# A nanobody against an AlpA family phage regulatory protein: design review

An isoleucine in a loop of the target gives this site its character: it is greasy, it lies between a strand and a helix, and the nanobody's second loop rests against it. The target is an AlpA family phage regulatory protein from Chromobacterium violaceum, and the sequence shown may be one domain of it. Every structure and every effect on binding described here is a plausible guess from a structure prediction model; nothing has been measured.

Target sequence: MPPHVITLPETGYIRQPLLVGEAKSGKPGILPFSVSTLWRRVRAGTFPAPIKLSDRVTAWKAEDIREWLDSQNRAA

Starting nanobody: DVQLVESGGGLVQPGGSLRLSCAASESISSSDTFAWYRQGPGEQRELVAVIPSEDYLIYADSVKGRFTISRDNAKNMVYLLMSNLRPEDTAVYYCNRILGGPWGQGTQVTVSS

Modelled complex:
Amino acid sequence: MPPHVITLPETGYIRQPLLVGEAKSGKPGILPFSVSTLWRRVRAGTFPAPIKLSDRVTAWKAEDIREWLDSQNRAA
Amino acid sequence: DVQLVESGGGLVQPGGSLRLSCAASESISSSDTFAWYRQGPGEQRELVAVIPSEDYLIYADSVKGRFTISRDNAKNMVYLLMSNLRPEDTAVYYCNRILGGPWGQGTQVTVSS
């Protein structure tokens, strides 16, 4: 089976499944932690806060995710 | 810590191709998530391609269809095949694991006529 190819937005918004995947389907995200870990980090201020695009749509700015990833790899 | 060394950069004309290599200092597992990043002049480092598993490949919109990430576990290598290169692809390219260790030196890709 050929691999699934997914697009990462460079600008605009990234929703939760692209970040941490979907456990039920086995689809991975770009980050190696669970949905519960994602929200724990958001609450603690150790991961970027999301923006509500509507009552039912929460997303992260693509730029904030890029900056966060870059900062995490510098730590060593 | 796994050390990662990038190579394969160079000067190419628009429309050209390059294959970047990322050599790991230790055996790499199929469960490791590797990524290629790039940083253009005066720009923030940006994520270009991610390989979280053998079944899923993730690409930035600007490179999808032109770049291919792959890996060869027997050789402890991760690759980025770049095709149909454009001047805006000019950058230093870095390989790392997602949430991995410190950045390597990167490899310079320059696309200019």

Residues are counted straight along each chain, not by an antibody scheme. The isoleucine is the target's Ile30. In the starting design, the nanobody's CDR2 pairs its backbone with the target strand from His4 to Leu8, while CDR3 reaches Phe33, Trp68 and the tail around Asn73. This design is the first baseline.

## CDR2 on the strand and the Ile30 loop

The first candidate carries Y56D/I58L. In the baseline, the binder's Tyr56 lies against the target's His4, Ile6, Lys27 and Pro28, and its Ile58 against Ile6, Leu18 and Ile30. The pair comes out far behind in the prediction, and the baseline stays. The model settles on no trustworthy arrangement, so there are no new contacts to read. One likely factor is that Asp56 gives up a broad aromatic surface for a small charged group.

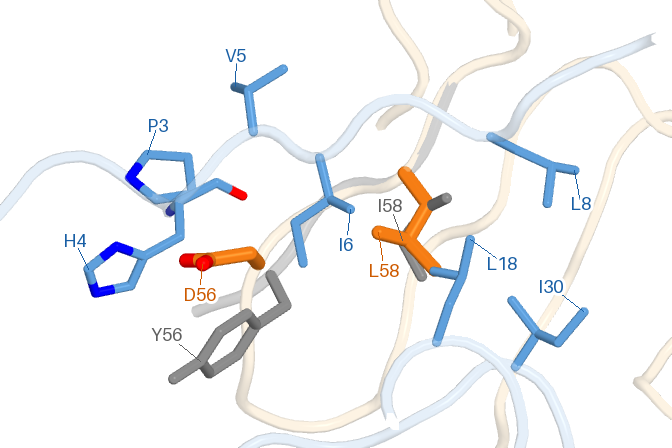
Y56D and I58L laid onto the earlier design's pose, old side chains gray, new ones orange and target residues blue, including His4, Ile6, Leu18 and Ile30. These views use one predicted model apiece and draw its polar contacts as dashes; the text follows the consensus of the predictions, so the two can differ.

Next comes S53L/I58E. Binder Ser53 only grazes the target's Pro28; Ile58 is in the greasy contact just described. This candidate is predicted to diminish binding by a wide margin, and the baseline is kept. Again the modelled pose is unreliable. A charge at position 58, among Ile6, Leu18 and Ile30, is a probable cause, though S53L is not tested separately.

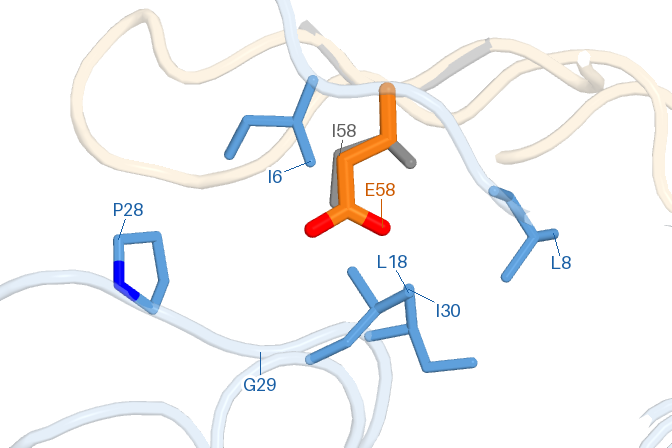
I58E laid onto the earlier design's pose, with target residues Ile6, Leu18, Pro28 and Ile30.

V50F is a single change. Val50, in the binder's CDR2, makes slight contact with the target's Ile30. The candidate falls far behind in the prediction, so the baseline does not move. No dependable placement emerges for Phe50; its much larger side chain may be too bulky here.

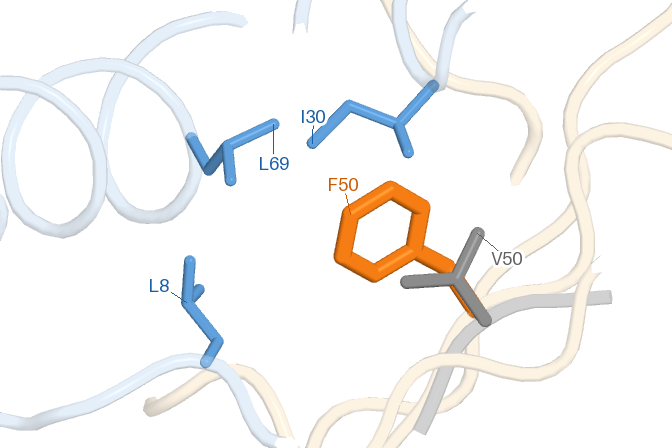
V50F, with target residues Leu8, Ile30 and Leu69.

## CDR1, the strand edge and the tail

T33I turns to CDR1, where the binder's Thr33 has only a light touch on the target's Ile30. This candidate comes out ahead in the prediction and becomes the new baseline. Ile33 now lies against Pro32, although Leu99 in CDR3 loses a backbone hydrogen bond to Asn73. A greasy side chain probably suits this loop better than a polar one.

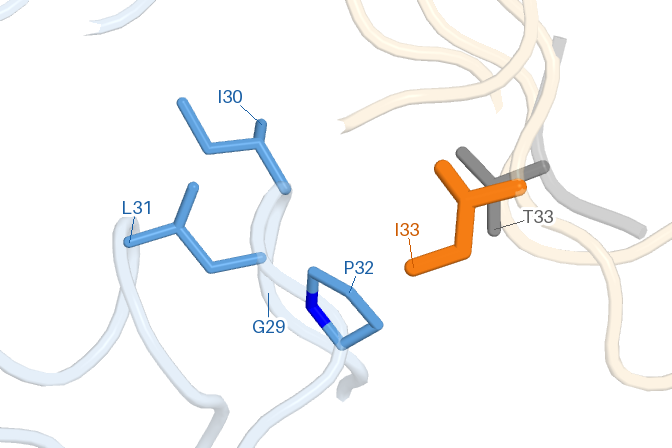
T33I, with target residues Ile30, Leu31 and Pro32.

I58L/I98F changes two binder loops. Ile58 now contacts the target's Ile6, Leu8, Leu18 and Ile30, while Ile98 in CDR3 contacts Leu31 and Pro32. Binding is predicted to drop heavily, and the baseline stands. With no credible pose, the contacts cannot say why; both replacements are greasy, so a poor fit of shape or size is only a guess.

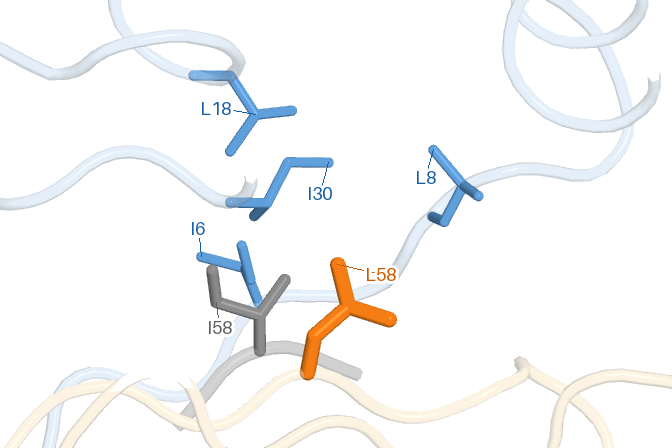
I58L, with target residues Ile6, Leu8, Leu18 and Ile30.

Y59F removes one hydroxyl. The binder's Tyr59 packs against the target's Val5 and pairs its backbone with Ile6 and Leu8. The candidate comes out behind in the prediction and is not carried forward. Phe59 keeps all of those contacts, so they do not explain the result. The binder's Asp61 does lose a backbone hydrogen bond to Glu10, which may contribute.

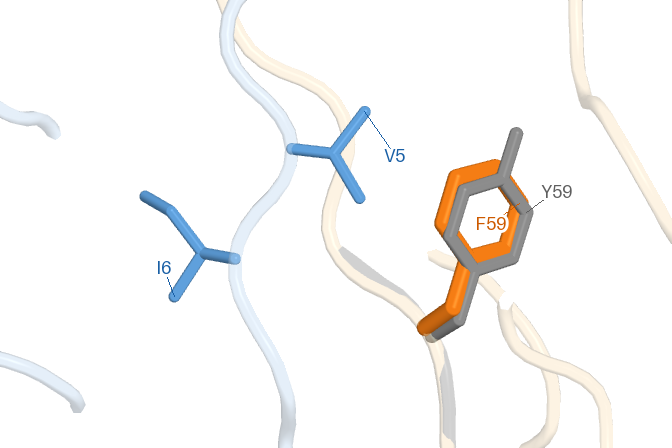
Y59F, with target residues Val5 and Ile6.

G100K places a long, positively charged side chain in CDR3, where the backbone of Gly100 hydrogen-bonds to the target's Asn73. The prediction calls it level, and the baseline is retained. Lys100 only brushes Asn73, and the binder's Arg45 loses its salt bridge with Asp70. The added charge finds no clear partner, which fits the lack of gain.

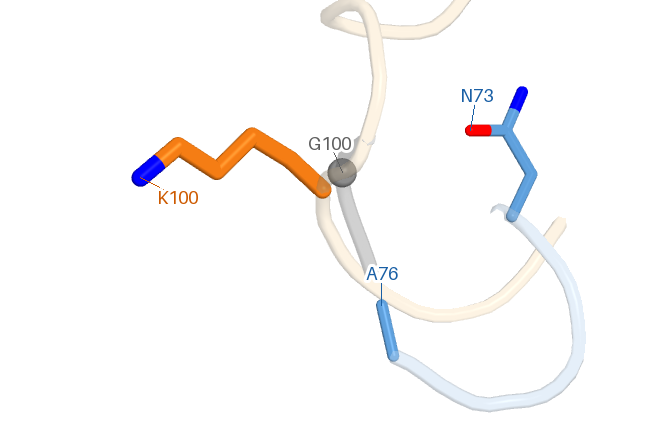
G100K, with target residues Asn73 and Ala76.

## The three loops together

S29F/F34L/S53T joins two CDR1 changes to one in CDR2. None of the three original residues has a steady contact with the target. The combination is predicted to boost binding and becomes the baseline. Phe29 and Leu34 still make no steady contact, Thr53 lightly meets Pro28, and the unchanged Ile33 now also covers Ile30 and Leu31. The effect may be indirect, through the shape of CDR1, but no single change can be credited.

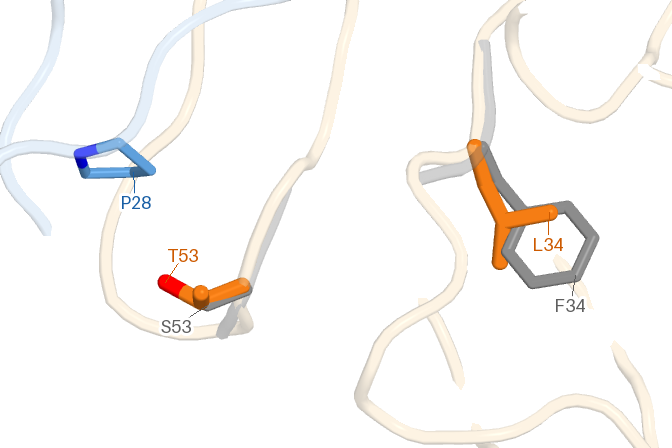
F34L and S53T, with target residue Pro28.

Y56H/Y59F/N96Q follows. Binder Tyr56 now contacts His4, Lys27 and Pro28, Tyr59 keeps its place on the strand, and Asn96 in CDR3 lightly meets Asn73. This one lands far behind in the prediction, leaving the baseline as it was. His56 loses Lys27, Gln96 loses its light contact, and Phe59 keeps its own. Nearby, Ile33 comes off Ile30, Asp61 loses its backbone bond to Glu10, and Lys64 leaves Val5, while Leu57 gains Val5. The smaller ring of His56 may cover less of the target, but the three effects cannot be separated.

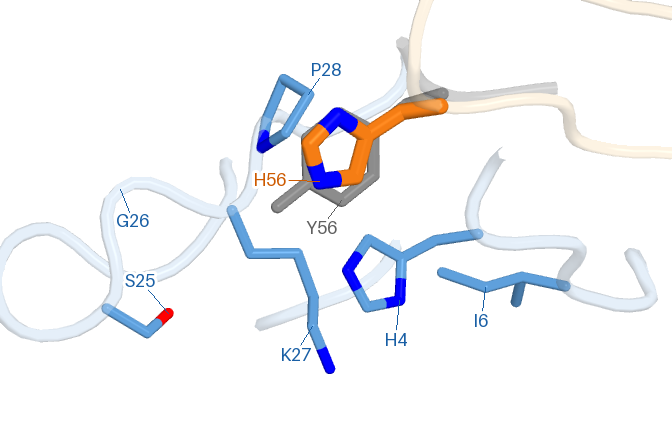
Y56H, with target residues His4, Ile6, Lys27 and Pro28.

L57K/L99A/G101F changes both ends of the interface. Binder Leu57 packs on the target's Pro3 and pairs its backbone with His4 and Ile6. Leu99 covers Pro32, Phe33, Trp68 and Gln72, with a backbone hydrogen bond to Asn73, and Gly101 just reaches Asn73. The computed result is a large loss, and the baseline holds. The pose cannot be trusted. Ala99 is probably too small to replace leucine's greasy cover, though the other changes may matter as much.

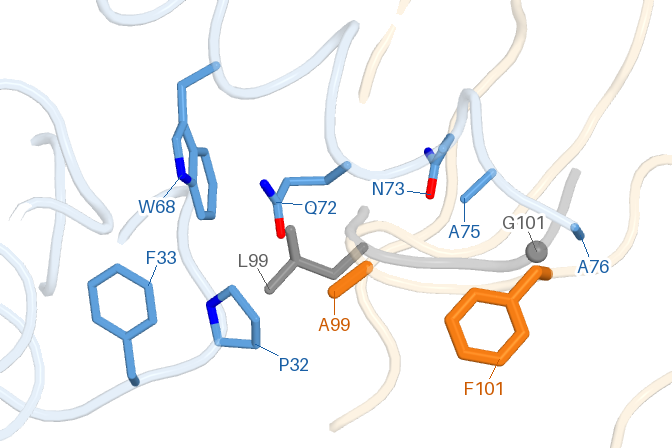
L99A and G101F, with target residues Pro32, Phe33, Trp68, Gln72 and Asn73.

I33N/Y56R alters CDR1 and CDR2. Ile33 lies against the target's Ile30, Leu31 and Pro32; Tyr56 lies against His4, Lys27 and Pro28. The candidate comes out far behind in the prediction and is dropped. No firm pose remains to compare. Polar Asn33 is a likely mismatch for that greasy loop, with the share due to Arg56 unknown.

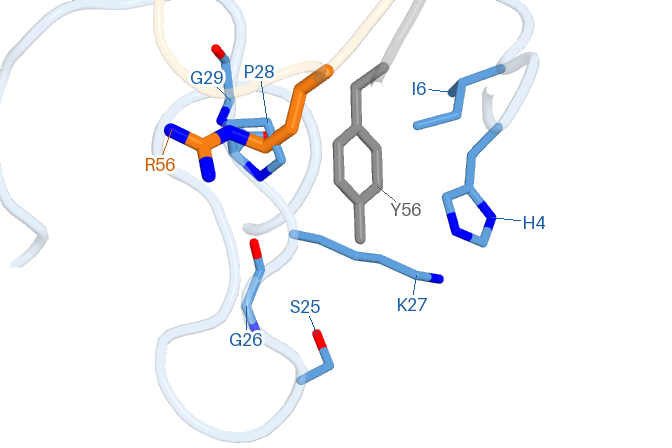
Y56R laid onto the earlier design's pose, with target residues His4, Ile6, Lys27 and Pro28.

L57M/I58F/Y59T rewrites three neighbours in CDR2. Leu57 and Tyr59 hold the strand as before, and Ile58 contacts Ile6, Leu8, Leu18 and Ile30. The prediction shows no real difference, so the baseline remains. Met57 adds Val5, and Phe58 gains Gly29 but loses Leu8. Thr59 keeps its backbone pairing but not Val5, and Lys64 loses Val5 and Thr7. Gains and losses may simply offset one another.

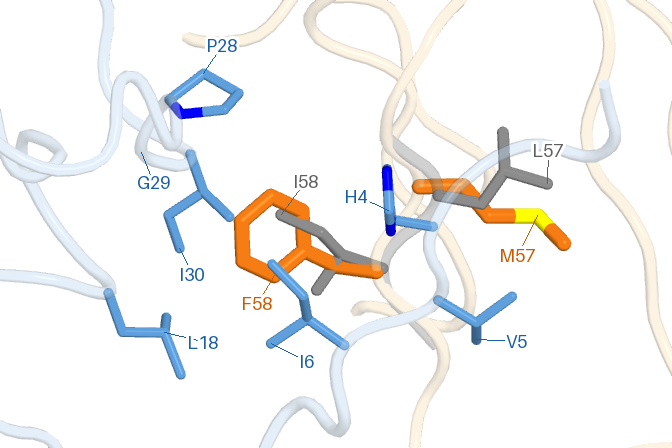
L57M and I58F, with target residues His4, Val5, Ile6, Leu18 and Ile30.

## From Ile30 to the target's tail

I58F/G100K takes the same Ile58 contacts and the backbone hydrogen bond from Gly100 to Asn73 as its starting point. It comes out ahead in the prediction and is the new baseline. Phe58 keeps every contact of Ile58 and adds Gly29; Lys100 preserves the backbone bond, while Ile98 lets go of Leu31. The larger aromatic side chain plausibly covers more of the greasy site. G100K alone was level on an earlier baseline, which leans towards Phe58 without proving it.

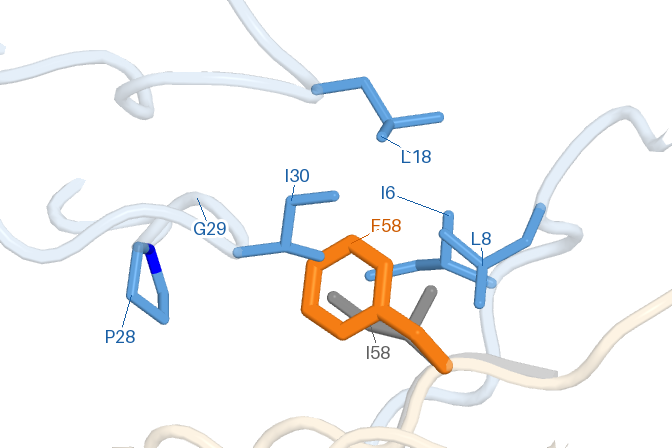
I58F, with target residues Ile6, Leu8, Leu18, Gly29 and Ile30.

Y56G/L99N strips back two contact residues: Tyr56 on His4, Lys27 and Pro28, and Leu99 on Pro32, Phe33, Trp68 and Gln72. Predicted binding falls sharply, and the baseline is unchanged. The model offers no reliable pose. Both changes remove greasy surface, a reasonable explanation that cannot be divided between them.

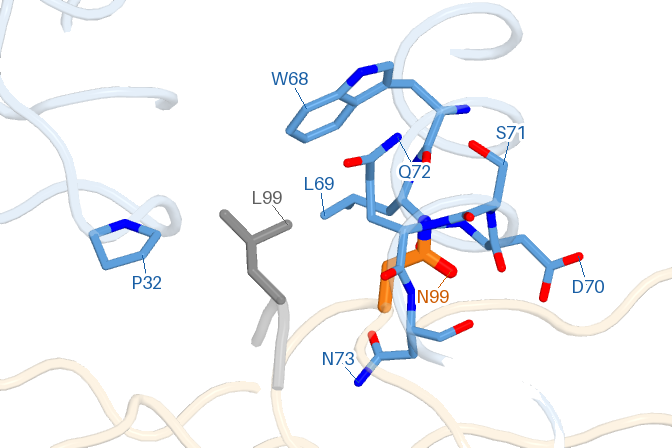
L99N laid onto the earlier design's pose, with target residues Pro32, Trp68, Gln72 and Asn73.

I33Y/D55S/P102R touches all three loops. Ile33 contacts Ile30, Leu31 and Pro32, Asp55 pairs its backbone with His4, and Pro102 in CDR3 grazes Arg74, Ala75 and Ala76. Together they are predicted to boost binding, and they set the new baseline. Tyr33 and Ser55 keep the earlier contacts, Arg102 settles on Ala76, and Ile98 regains Leu31 and Pro32. Arginine's longer side chain may help at the tail, but the gain belongs to the set.

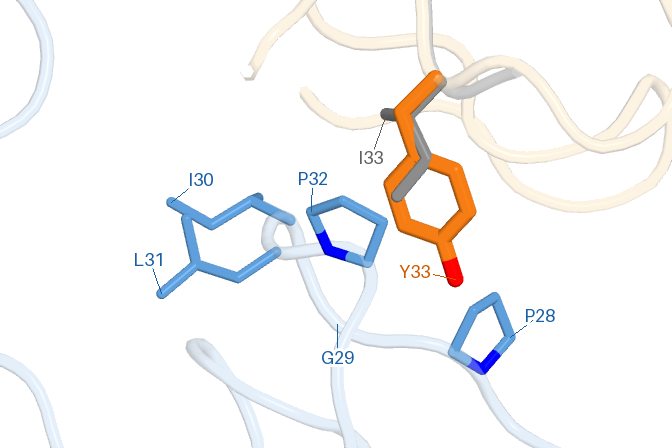
I33Y, with target residues Gly29, Ile30, Leu31 and Pro32.

V50L/P52N returns to CDR2, where Val50 now packs firmly on Ile30 and Pro52 on Pro28. The candidate comes out behind in the prediction, and the baseline stays in place. Leu50 keeps Ile30, but Asn52 only skims Pro28 and Gly29. Ile98 loses Leu31, even as Glu46 gains contact with Arg66 and Lys100 pairs its backbone with Gln72. Polar Asn52 is probably a weaker match for Pro28, though V50L may share the cost.

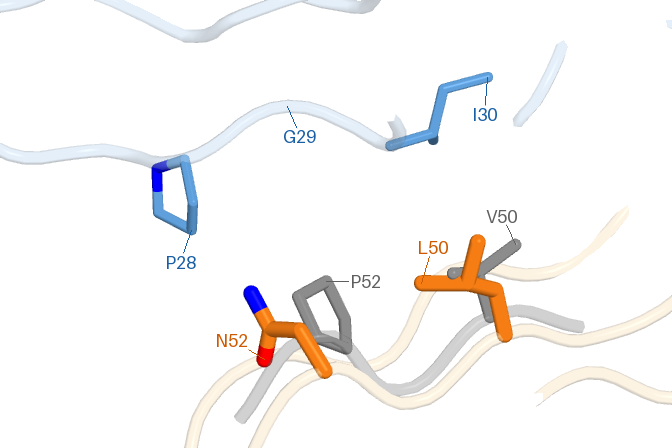
V50L and P52N, with target residues Pro28, Gly29 and Ile30.

F58M tests position 58 alone, where Phe58 contacts Ile6, Leu18, Gly29 and Ile30. It is predicted to diminish binding, and the baseline is kept. Met58 gains Leu8 but loses Leu18, while Val50 comes off Ile30 and Lys64 off Thr7. Methionine lacks the flat aromatic ring that probably suits this site.

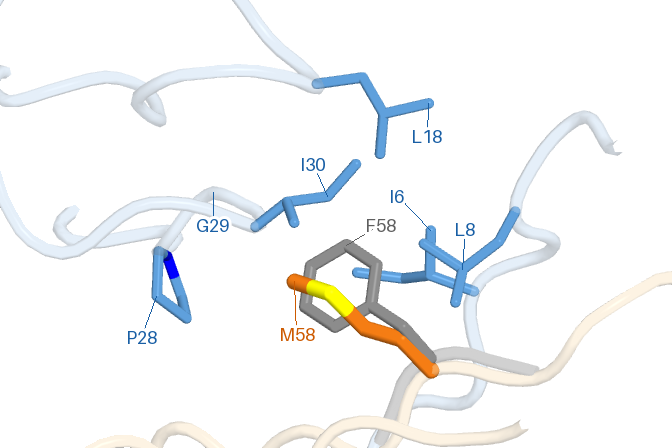
F58M, with target residues Ile6, Leu8, Leu18, Gly29 and Ile30.

The best design overall is therefore the baseline set by I33Y/D55S/P102R, which also carries S29F, F34L, S53T, I58F and G100K. It comes out far ahead of the starting design in the prediction.

Final nanobody: DVQLVESGGGLVQPGGSLRLSCAASESIFSSDYLAWYRQGPGEQRELVAVIPTESYLFYADSVKGRFTISRDNAKNMVYLLMSNLRPEDTAVYYCNRILKGRWGQGTQVTVSS

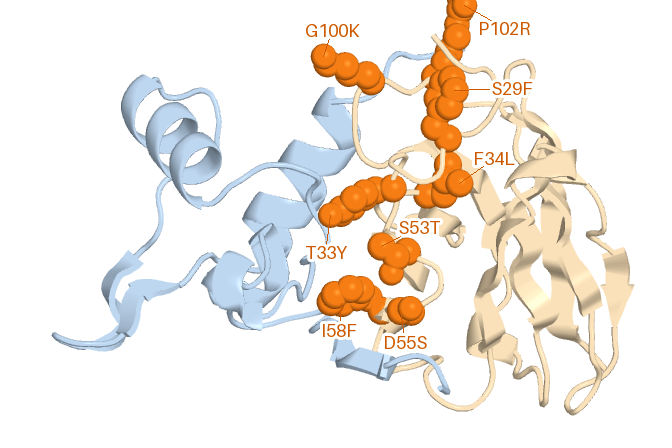
The whole final complex, with the target pale blue, the binder pale orange and the side chains that differ from the start shown as orange spheres.

## What this target wants from a binder

The predictions favor a greasy, well-fitted centre. At position 58, facing Ile6, Leu18 and Ile30, phenylalanine is the best supported choice: it beats methionine in a direct comparison. Glutamate and leucine appear only in combinations that fall far behind. Position 50 favors a compact valine, with phenylalanine clearly disfavored and leucine unresolved.

Position 33 favors a side chain that can cover Ile30, Leu31 and Pro32. Isoleucine beats threonine on its own, tyrosine does well in company, and asparagine appears only in a poor pair. Tyr56 and Leu99 look worth keeping, as every candidate that replaces either falls far behind, though always alongside other changes.

Along the strand, positions 55, 57 and 59 pair through their backbones, so their side chains may have some freedom. Tyr59 still deserves care, since phenylalanine alone costs predicted binding. Near the tail, Lys100 is tolerated and Arg102 belongs to a favorable set; neither has a proven benefit of its own. Above all, avoid placing charged or polar groups against the Ile30 loop, or extra bulk at position 50.